# Fitting an antibody to an arginine-rich face of a DUF736 protein

An arginine stands on a strand of our target, a DUF736 domain-containing protein from Alphaproteobacteria. Around it lie a tryptophan, a proline-containing loop and a tail crowded with more arginines. Our binder is an antibody Fv. All structures and outcomes here are computed, so every statement about binding is a prediction from a model.

Target: MIRIGEFREHGDGYSGRLEMLGLRAAVLILPATRSDVRNAPDFRVHAGETADGPEIGAAWKRTGERAGAYLAVVVDDPQLPRAIRANLFRPTIEGQPHLLFWQRNRRRRETEQQ

Starting antibody: VH: QVQLQESGAEVMKPGASVKISCKATGYSFTFFPMEWMKQRPGGGLEYIGEIDTSSGKAYYNEKFKGKATFTADTSSNTAYMQLSSLTSEDSAVYYCARGNSSFAYWGQGTTLTVSS VL: DIELTQSPATLSVTPGDSVSLSCRASQSIDYELHWYQQKSHEPPRLLIKYLAMKHSGIPSRFSGSGSGTDFTLSINSVETEDFGMYFCGQSEEFPYTFGGGTKLEIK

Folding the sequences together gives this model.
């Protein structure tokens, strides 16, 4: 798994950064406004360190058989050639940060095209 | 600012080939793949495939293998789709769109009519 | 290939009504569901990406929701410019696929 970010709890959300090759960006993951619409995203992702930053993504609470509770995160911006798909996992050791791991896009075919 | 300009409408005879162009402006052409879609009369959208504009590698929906061929010219920032062995079932509007996954920028569409 | 089934095929409403358009996938597509609007003689316009992210410039009356296989586009208080075709599209698995569309028309 490829680590692309590090976050700490911040209120009811998370504050941290994306760390990709040559890029470091502050990111804030905030609880979404409660909605009557079922299955709306649980969190909205903002660029920067404050809620005033532009929205660049969303997240959903998930439960994995081995990982337990985690967040499925998507980050997309007009300048990204591909959306970043990632999972935010809780630390196994209390006091450690939550780690964001890049998830490879699912583009499987029976035969590779060339 | 981002613009995708497709070539004009085409009227073709069965058995012919046609090459549709998609010229990109307002962004770095090789940073984004180019996607191709077909829309039949009656409104259905069908994904044909994509080309990685930096490498020239193309990926096709199995339904269009042998029908469609993608190329890209990085010197003119233009992607191309060639359709071969045309039949009346190829009559449709064809779109290019800038990738990926969610398609925010589309060409204006190229209408292809295949008739005898 | 992943099939997307949209319903209803046609939805007739009066401006000011609130509506919901359905898209169902033949298998789980996670959050990889996008919504497009298309008016006559125009290319599709992206409304909602990744299930619930509004594309830039899209009015607040549009929202997306759902999970896994069942997805909804909601329009609160339909305006006259909203009439047209609506398509869902998935990007979970190649080849990408689209639903058959829902026509939103004036009653």
């Amino acid at each position: 798994m490829i680590r692309i970010g590090e976050f700490r709890e911040h209120g009811d959300g998370y504050s941290g950064r994306l760390e990709m090759l040559g890029l470091r960006a502050a990111v804030l993951i905030l609880p979404a406004t409660r909605s009557d619409v079922r299955n709306a995203p649980d969190f909205r992702v903002h660029a920067g360190e404050t809620a005033d930053g532009p929205e660049i993504g969303a997240a959903w609470k998930r439960t994995g058989e081995r990982a337990g509770a985690y967040l499925a995160v998507v980050v997309d911006d007009p300048q990204l050639p591909r959306a970043i798909r990632a999972n935010l996992f809780r630390p196994t050791i209390e006091g450690q940060p939550h780690l964001l791991f890049w998830q490879r896009n699912r583009r499987r075919r029976e035969t590779e095209q060339q | 600012q981002v613009q995708l300009q497709e070539s004009g409408a085409e009227v073709m005879k069965p058995g012919a080939s046609v090459k549709i162009s998609c010229k990109a402006t307002g962004y770095s052409f090789t940073f984004f793949p180019m996607e191709w879609m077909k829309q039949r009369p009656g409104g259905g959208l069908e994904y044909i495939g994509e080309i990685d504009t930096s490498s020239g590698k193309a990926y096709y929906n199995e339904k269009f293998k042998g029908k469609a061929t993608f190329t890209a010219d990085t010197s003119s920032n233009t992607a191309y789709m060639q359709l071969s062995s045309l039949t009346s079932e190829d009559s449709a509007v064809y779109y290019c769109a800038r990738g990926n996954s969610s398609f925010a920028y589309w060409g204006q569409g190229t209408t292809l009519t295949v008739s005898s | 290939d992943i099939e997307l089934t949209q319903s209803p095929a046609t939805l007739s409403v009066t401006p000011g009504d609130s509506v919901s358009l359905s898209c169902r996938a033949s298998q789980s597509i996670d959050y990889e569901l996008h919504w497009y609007q298309q008016k006559s003689h125009e290319p599709p316009r992206l409304l909602i990406k990744y299930l619930a992210m509004k594309h830039s410039g899209i009015p607040s009356r549009f929202s997306g929701s759902g999970s896994g296989t069942d997805f909804t586009l909601s329009i609160n208080s339909v305006e006259t410019e909203d009439f047209g075709m609506y398509f869902c599209g998935q990007s979970e698995e190649f080849p990408y696929t689209f639903g058959g569309g829902t026509k939103l028309e004036i009653k």

Numbering runs sequentially along each chain. H: and L: mark the antibody's heavy and light chains, and residues without a prefix belong to the target. Each step is compared with the parent, the best design so far.

## 1. Light positions 91 and 93

We begin with L:S91Y + L:E93N, and the design ranks far lower. In the parent, these CDR-L3 residues only graze Arg85 and Arg106, respectively. The variant has no reliable pose to inspect. Tyrosine may be too bulky here, but we cannot separate the swaps.

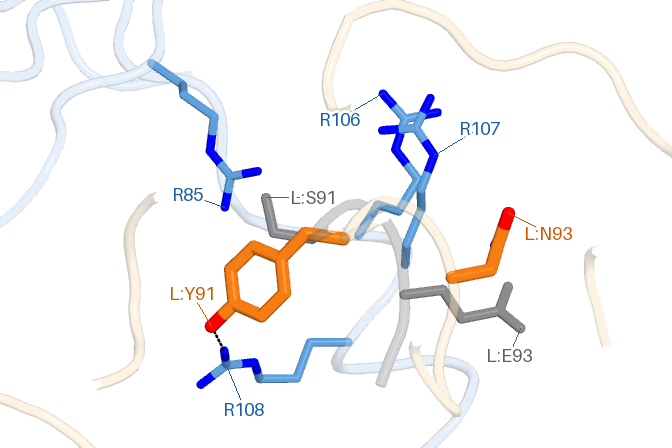
L:S91Y + L:E93N near Arg85 and Arg106, with old side chains gray, new ones orange and target residues blue. These views use one predicted model apiece and draw its polar contacts as dashes; some don't hold up in repeat predictions, and the text doesn't count them.

## 2. Light positions 92 and 95

L:E92W + L:P95W is predicted to be tolerated, with no gain. The salt bridge from L:Glu92 to Arg106 disappears, and neither tryptophan finds a lasting contact. New hydrogen bonds from H:Asn100 may compensate. We keep the parent.

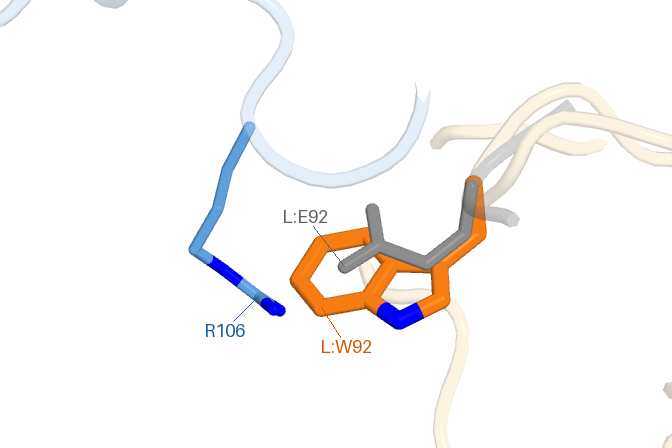
L:E92W beside Arg106.

## 3. Light position 92

With L:E92Y alone, predicted affinity is about unchanged, and the parent stays. Tyrosine replaces the salt bridge with a hydrogen bond and packing against the same Arg106. Position 92 apparently does not need its charge.

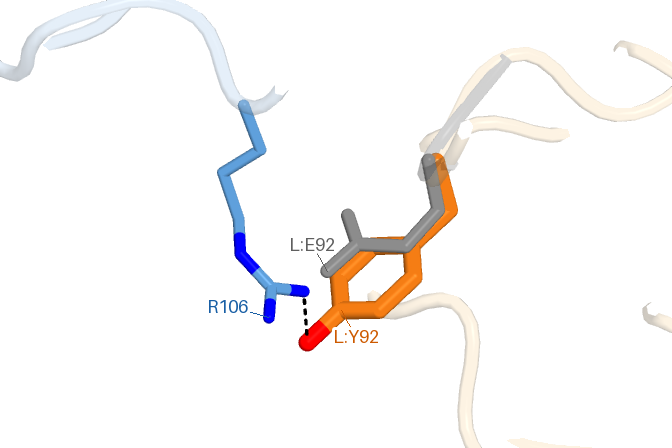
L:E92Y and Arg106.

## 4. Light positions 94 and 95

Next comes L:F94D + L:P95Y, and predicted affinity increases. L:Phe94 rested against Arg109, whereas the aspartate forms a salt bridge with Arg85. L:Tyr95 takes over Arg109, where proline had no steady contact. Elsewhere, H:Ser102 and L:Tyr50 gain hydrogen bonds to Asp76. The pair plausibly adds a charge match while preserving the packing, and we carry both swaps forward.

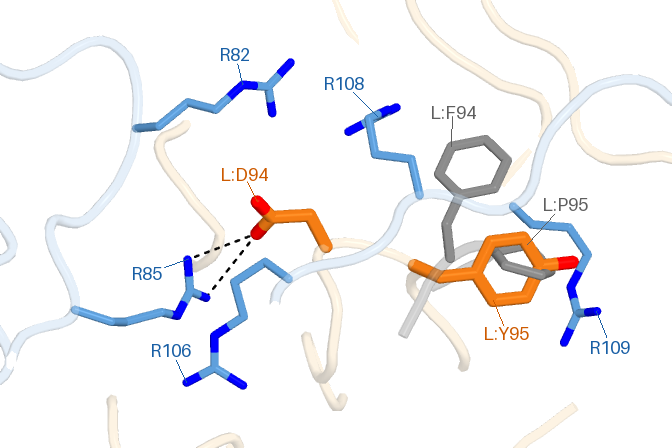
L:F94D + L:P95Y among Arg82, Arg85 and Arg109, with the old binder overlaid on the new pose.

## 5. Heavy positions 31, 33 and 59, light position 49

H:F31Y + H:P33Q + H:Y59D + L:K49Y is predicted to bind worse. H:Gln33 gains a hydrogen bond to Arg82, but position 31 loosens from Pro81, and framework position L:49 loses its hydrogen bond to the Asp76 backbone. H:59 has no steady contact either way. The bridge from L:Asp94 to Arg85 also goes, which may contribute. We keep the parent.

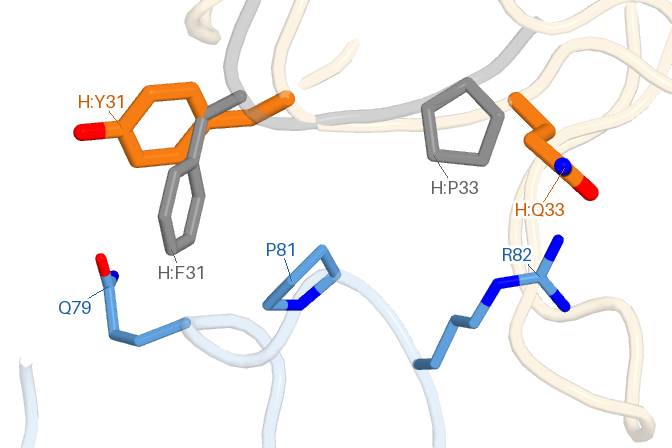
H:F31Y + H:P33Q near Gln79, Pro81 and Arg82.

## 6. Heavy positions 32, 59 and 98, light position 95

H:F32N + H:Y59F + H:R98V + L:Y95F ranks far lower, and the model cannot place it confidently. In the parent, H:Phe32 lies against Gln79, Leu80 and Pro81, while H:Arg98 hydrogen-bonds to the Pro78 backbone. Losing both grips on this loop seems a likelier cause than trimming two tyrosine hydroxyls.

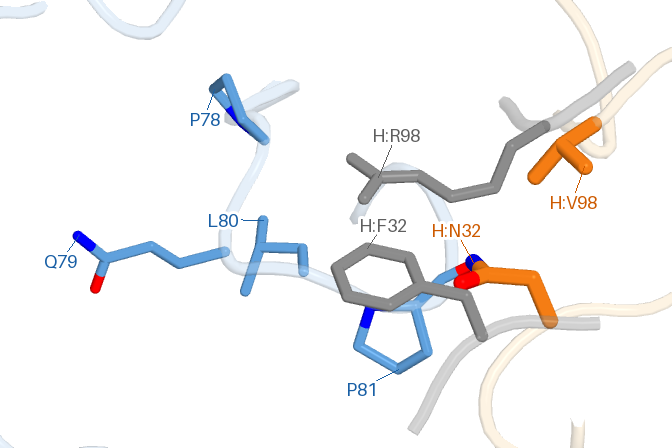
H:F32N + H:R98V along the loop from Pro78 to Pro81.

## 7. Heavy positions 50 and 105, light positions 50 and 94

H:E50F + H:Y105V + L:Y50L + L:D94H is predicted to be severely damaging, and no dependable pose emerges. The swaps remove the acids paired with Arg82 and Arg85, along with L:Tyr50, which covers Val74 and hydrogen-bonds to Asp76. H:Tyr105 only brushed Pro78. Several losses could share the blame.

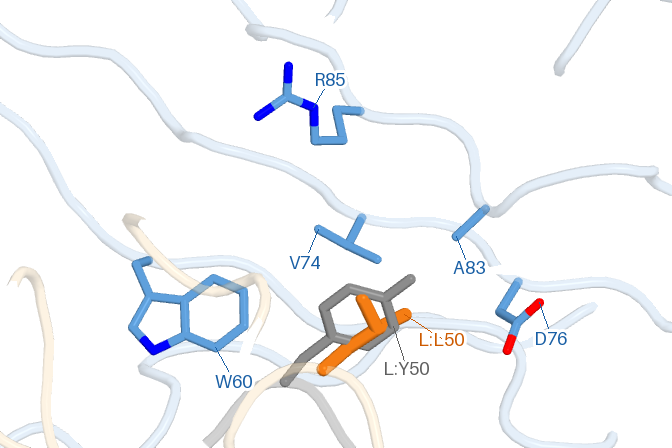
L:Y50L near Val74 and Asp76.

## 8. Light position 32

Now take L:E32Y by itself: predicted affinity decreases sharply. In the parent, this CDR-L1 glutamate lies against Arg85 and forms a salt bridge with it. With tyrosine, the model finds no convincing complex. Lost charge, added bulk or both could be responsible.

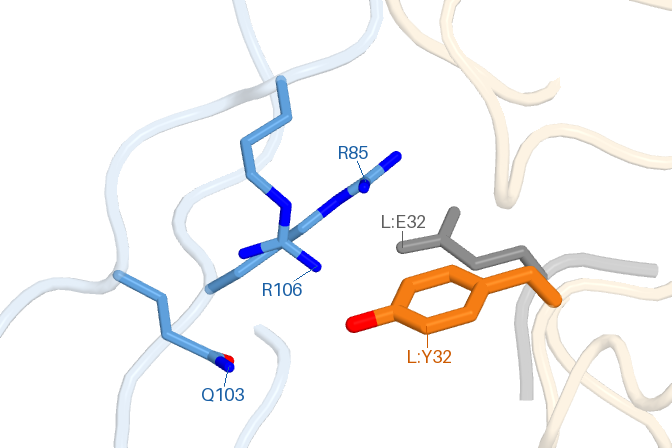
L:E32Y near Arg85, Gln103 and Arg106.

## 9. Heavy position 104

H:A104I is predicted to be advantageous. Alanine in this CDR-H3 position makes no steady contact, but isoleucine reaches Pro78. A larger nonpolar side chain suits the proline ring, probably by filling space beside it. L:Asp94 also settles against Asn105. This is our new parent.

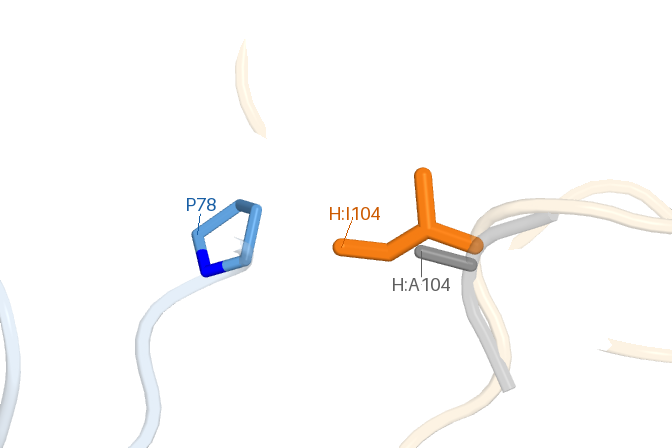
H:A104I beside Pro78.

## 10. Light position 93

L:E93D leaves the ranking about level. The shorter acid still lies against Arg106 and adds a salt bridge to it, while heavy-chain contacts shift from Arg107 to Arg108. The tail seems to trade partners without net benefit, so the parent stands.

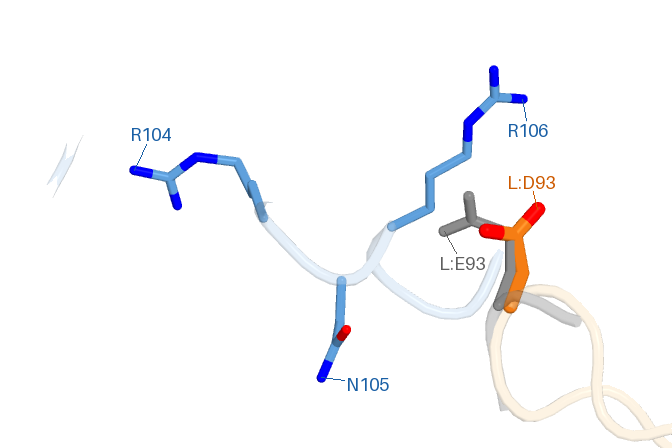
L:E93D near Arg104, Asn105 and Arg106.

## 11. Heavy positions 31, 57 and 104, light position 94

For H:F31G + H:K57D + H:I104A + L:D94F, predicted affinity decreases. By now, L:Asp94 bridges Arg82 and Arg85 and hydrogen-bonds to Asn105, whereas phenylalanine merely leans on Arg107. Packing on Pro78 and Pro81 also fades, and H:57 stays out of contact. Undoing swaps from both earlier gains probably explains much of the decline.

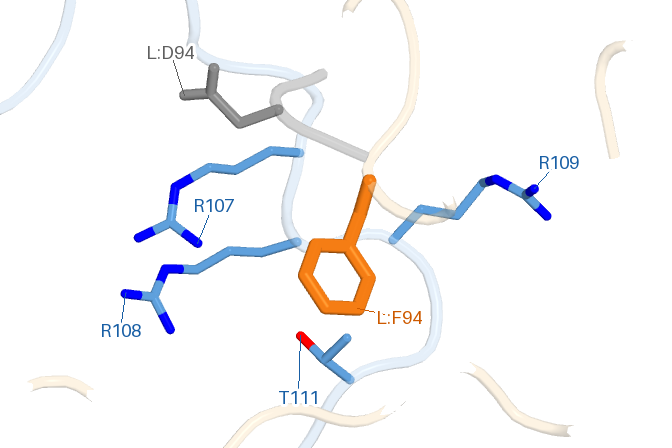
L:D94F near Arg107, Arg108 and Arg109, with the old binder overlaid on the new pose.

## 12. Light position 94

L:D94S alone is predicted to bind worse. Serine touches Arg108 but keeps neither the salt bridges nor the hydrogen bond to Asn105. This isolates the aspartate's value and suggests that a small polar group cannot replace its charge.

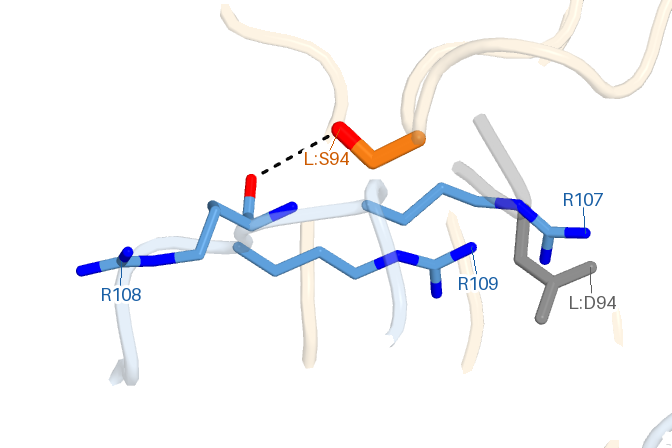
L:D94S near Arg107, Arg108 and Arg109, with the old binder overlaid on the new pose.

## 13. Heavy position 100, light position 93

H:N100S + L:E93D is predicted to be tolerated, ranking about level with the parent, which we keep. Serine retains the hydrogen bond to Asp76 but drops those to the Asp77 and Leu80 backbone. A new bond from H:Ser101 to the Ala83 backbone may offset that. L:93 moves from Arg106 to Asn105.

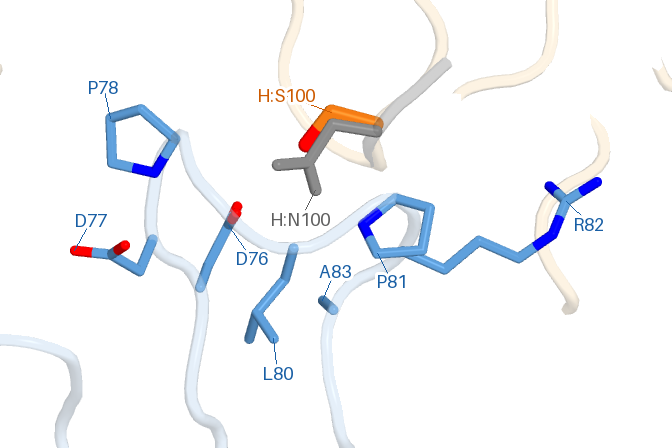
H:N100S near Asp76, Asp77, Leu80 and Ala83.

## 14. Heavy positions 31 and 57, light positions 32 and 94

H:F31G + H:K57E + L:E32D + L:D94F ranks far lower. Again glycine scarcely meets Pro81, H:57 makes no steady contact, and phenylalanine forfeits the salt bridges of L:Asp94. L:Asp32 still bridges Arg85, and now Arg106 too, but no longer packs against Arg85. Shortening that acid may add to the cost, though this step cannot establish it.

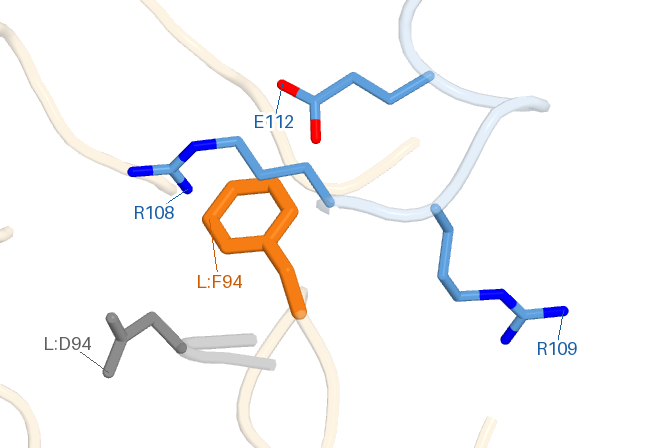
L:D94F near Arg108, Arg109 and Glu112, with the old binder overlaid on the new pose.

## 15. Heavy positions 32 and 55, light positions 93 and 94

With H:F32Y + H:S55Q + L:E93V + L:D94V, predicted affinity decreases steeply. H:Tyr32 keeps its packing and adds a hydrogen bond to the Gln79 backbone, while H:55 remains out of contact. The valines are likelier culprits: L:93 lets go of Arg106, and L:94 trades its salt bridges for packing on Arg107 and Arg108.

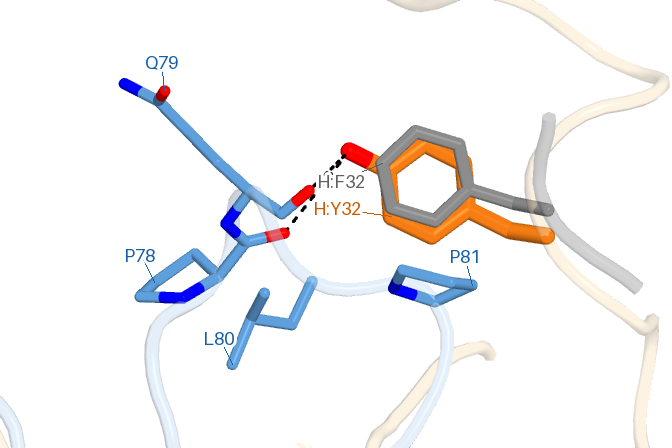
H:F32Y against Gln79, Leu80 and Pro81.

## 16. Heavy positions 98 and 99, light positions 31 and 93

H:R98F + H:G99S + L:Y31S + L:E93K is predicted to bind far worse and yields no trustworthy pose. It removes the arginine holding the Pro78 backbone and the tyrosine covering Trp60 and Val74. It also adds a side chain near Leu80 and a positive charge near Arg106. Any of these could hurt.

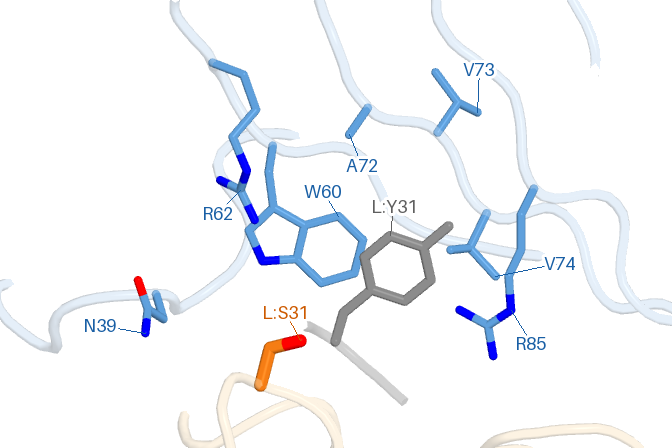
L:Y31S near Trp60 and Val74.

## 17. Heavy positions 31, 59 and 100, light position 93

H:F31K + H:Y59L + H:N100S + L:E93D ranks higher, and we adopt all four swaps. H:Lys31 exchanges packing on Pro81 for a hydrogen bond to the Gln79 backbone, and H:Leu59 contacts Thr111 where tyrosine met Arg107. H:Ser100 only skims the loop, while L:Asp93 bonds through its backbone to Asn105 and lies against Arg107. Those last two swaps were neutral together in step 13, so the gain presumably needs H:F31K, H:Y59L or both.

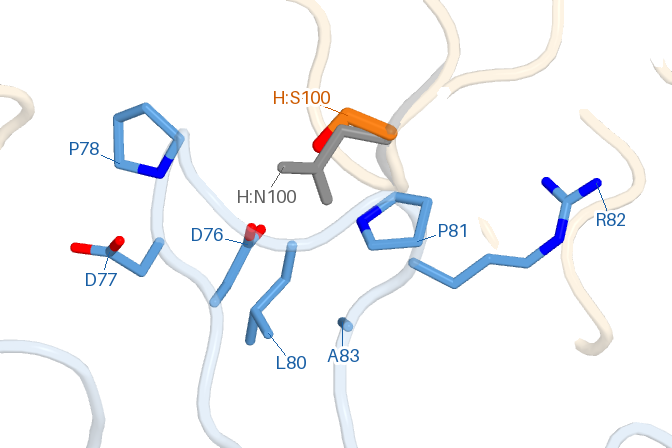
H:N100S near Asp76, Leu80, Pro81 and Arg82.

## What this target asks of a binder

The design from step 17 is the best overall, ranking far higher than the start, with a confidently modelled interface. It carries H:F31K + H:Y59L + H:N100S + H:A104I + L:E93D + L:F94D + L:P95Y.

Final antibody: VH: QVQLQESGAEVMKPGASVKISCKATGYSFTKFPMEWMKQRPGGGLEYIGEIDTSSGKALYNEKFKGKATFTADTSSNTAYMQLSSLTSEDSAVYYCARGSSSFIYWGQGTTLTVSS VL: DIELTQSPATLSVTPGDSVSLSCRASQSIDYELHWYQQKSHEPPRLLIKYLAMKHSGIPSRFSGSGSGTDFTLSINSVETEDFGMYFCGQSEDDYYTFGGGTKLEIK

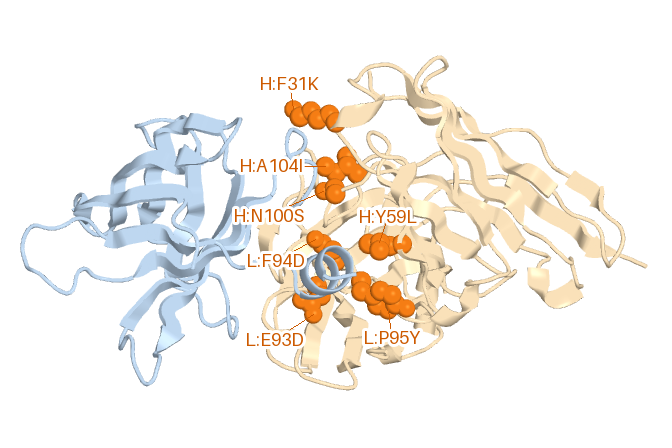
The final complex, with the target pale blue, the binder pale orange and changed side chains as orange spheres.

The predictions favor acids around Arg85, supplied by L:Glu32 and L:Asp94, and nonpolar bulk against Pro78, supplied by H:Ile104. Single swaps support each of these three choices.

Other preferences rest on modelled contacts and combined swaps. H:Glu35 and H:Glu50 pair with Arg82. H:Phe32 covers the Gln79 to Pro81 loop, while H:Arg98 and H:Lys31 donate hydrogen bonds to the nearby backbone. The rings of L:Tyr31 and L:Tyr50 cover Trp60 and Val74, and the hydroxyls of L:Tyr50 and H:Ser102 meet Asp76.

The predictions argue against replacing the acids at Arg85, stripping away those aromatic rings or removing H:Arg98. They also give little reason to chase Arg106, where losing or gaining a salt bridge leaves the ranking about level.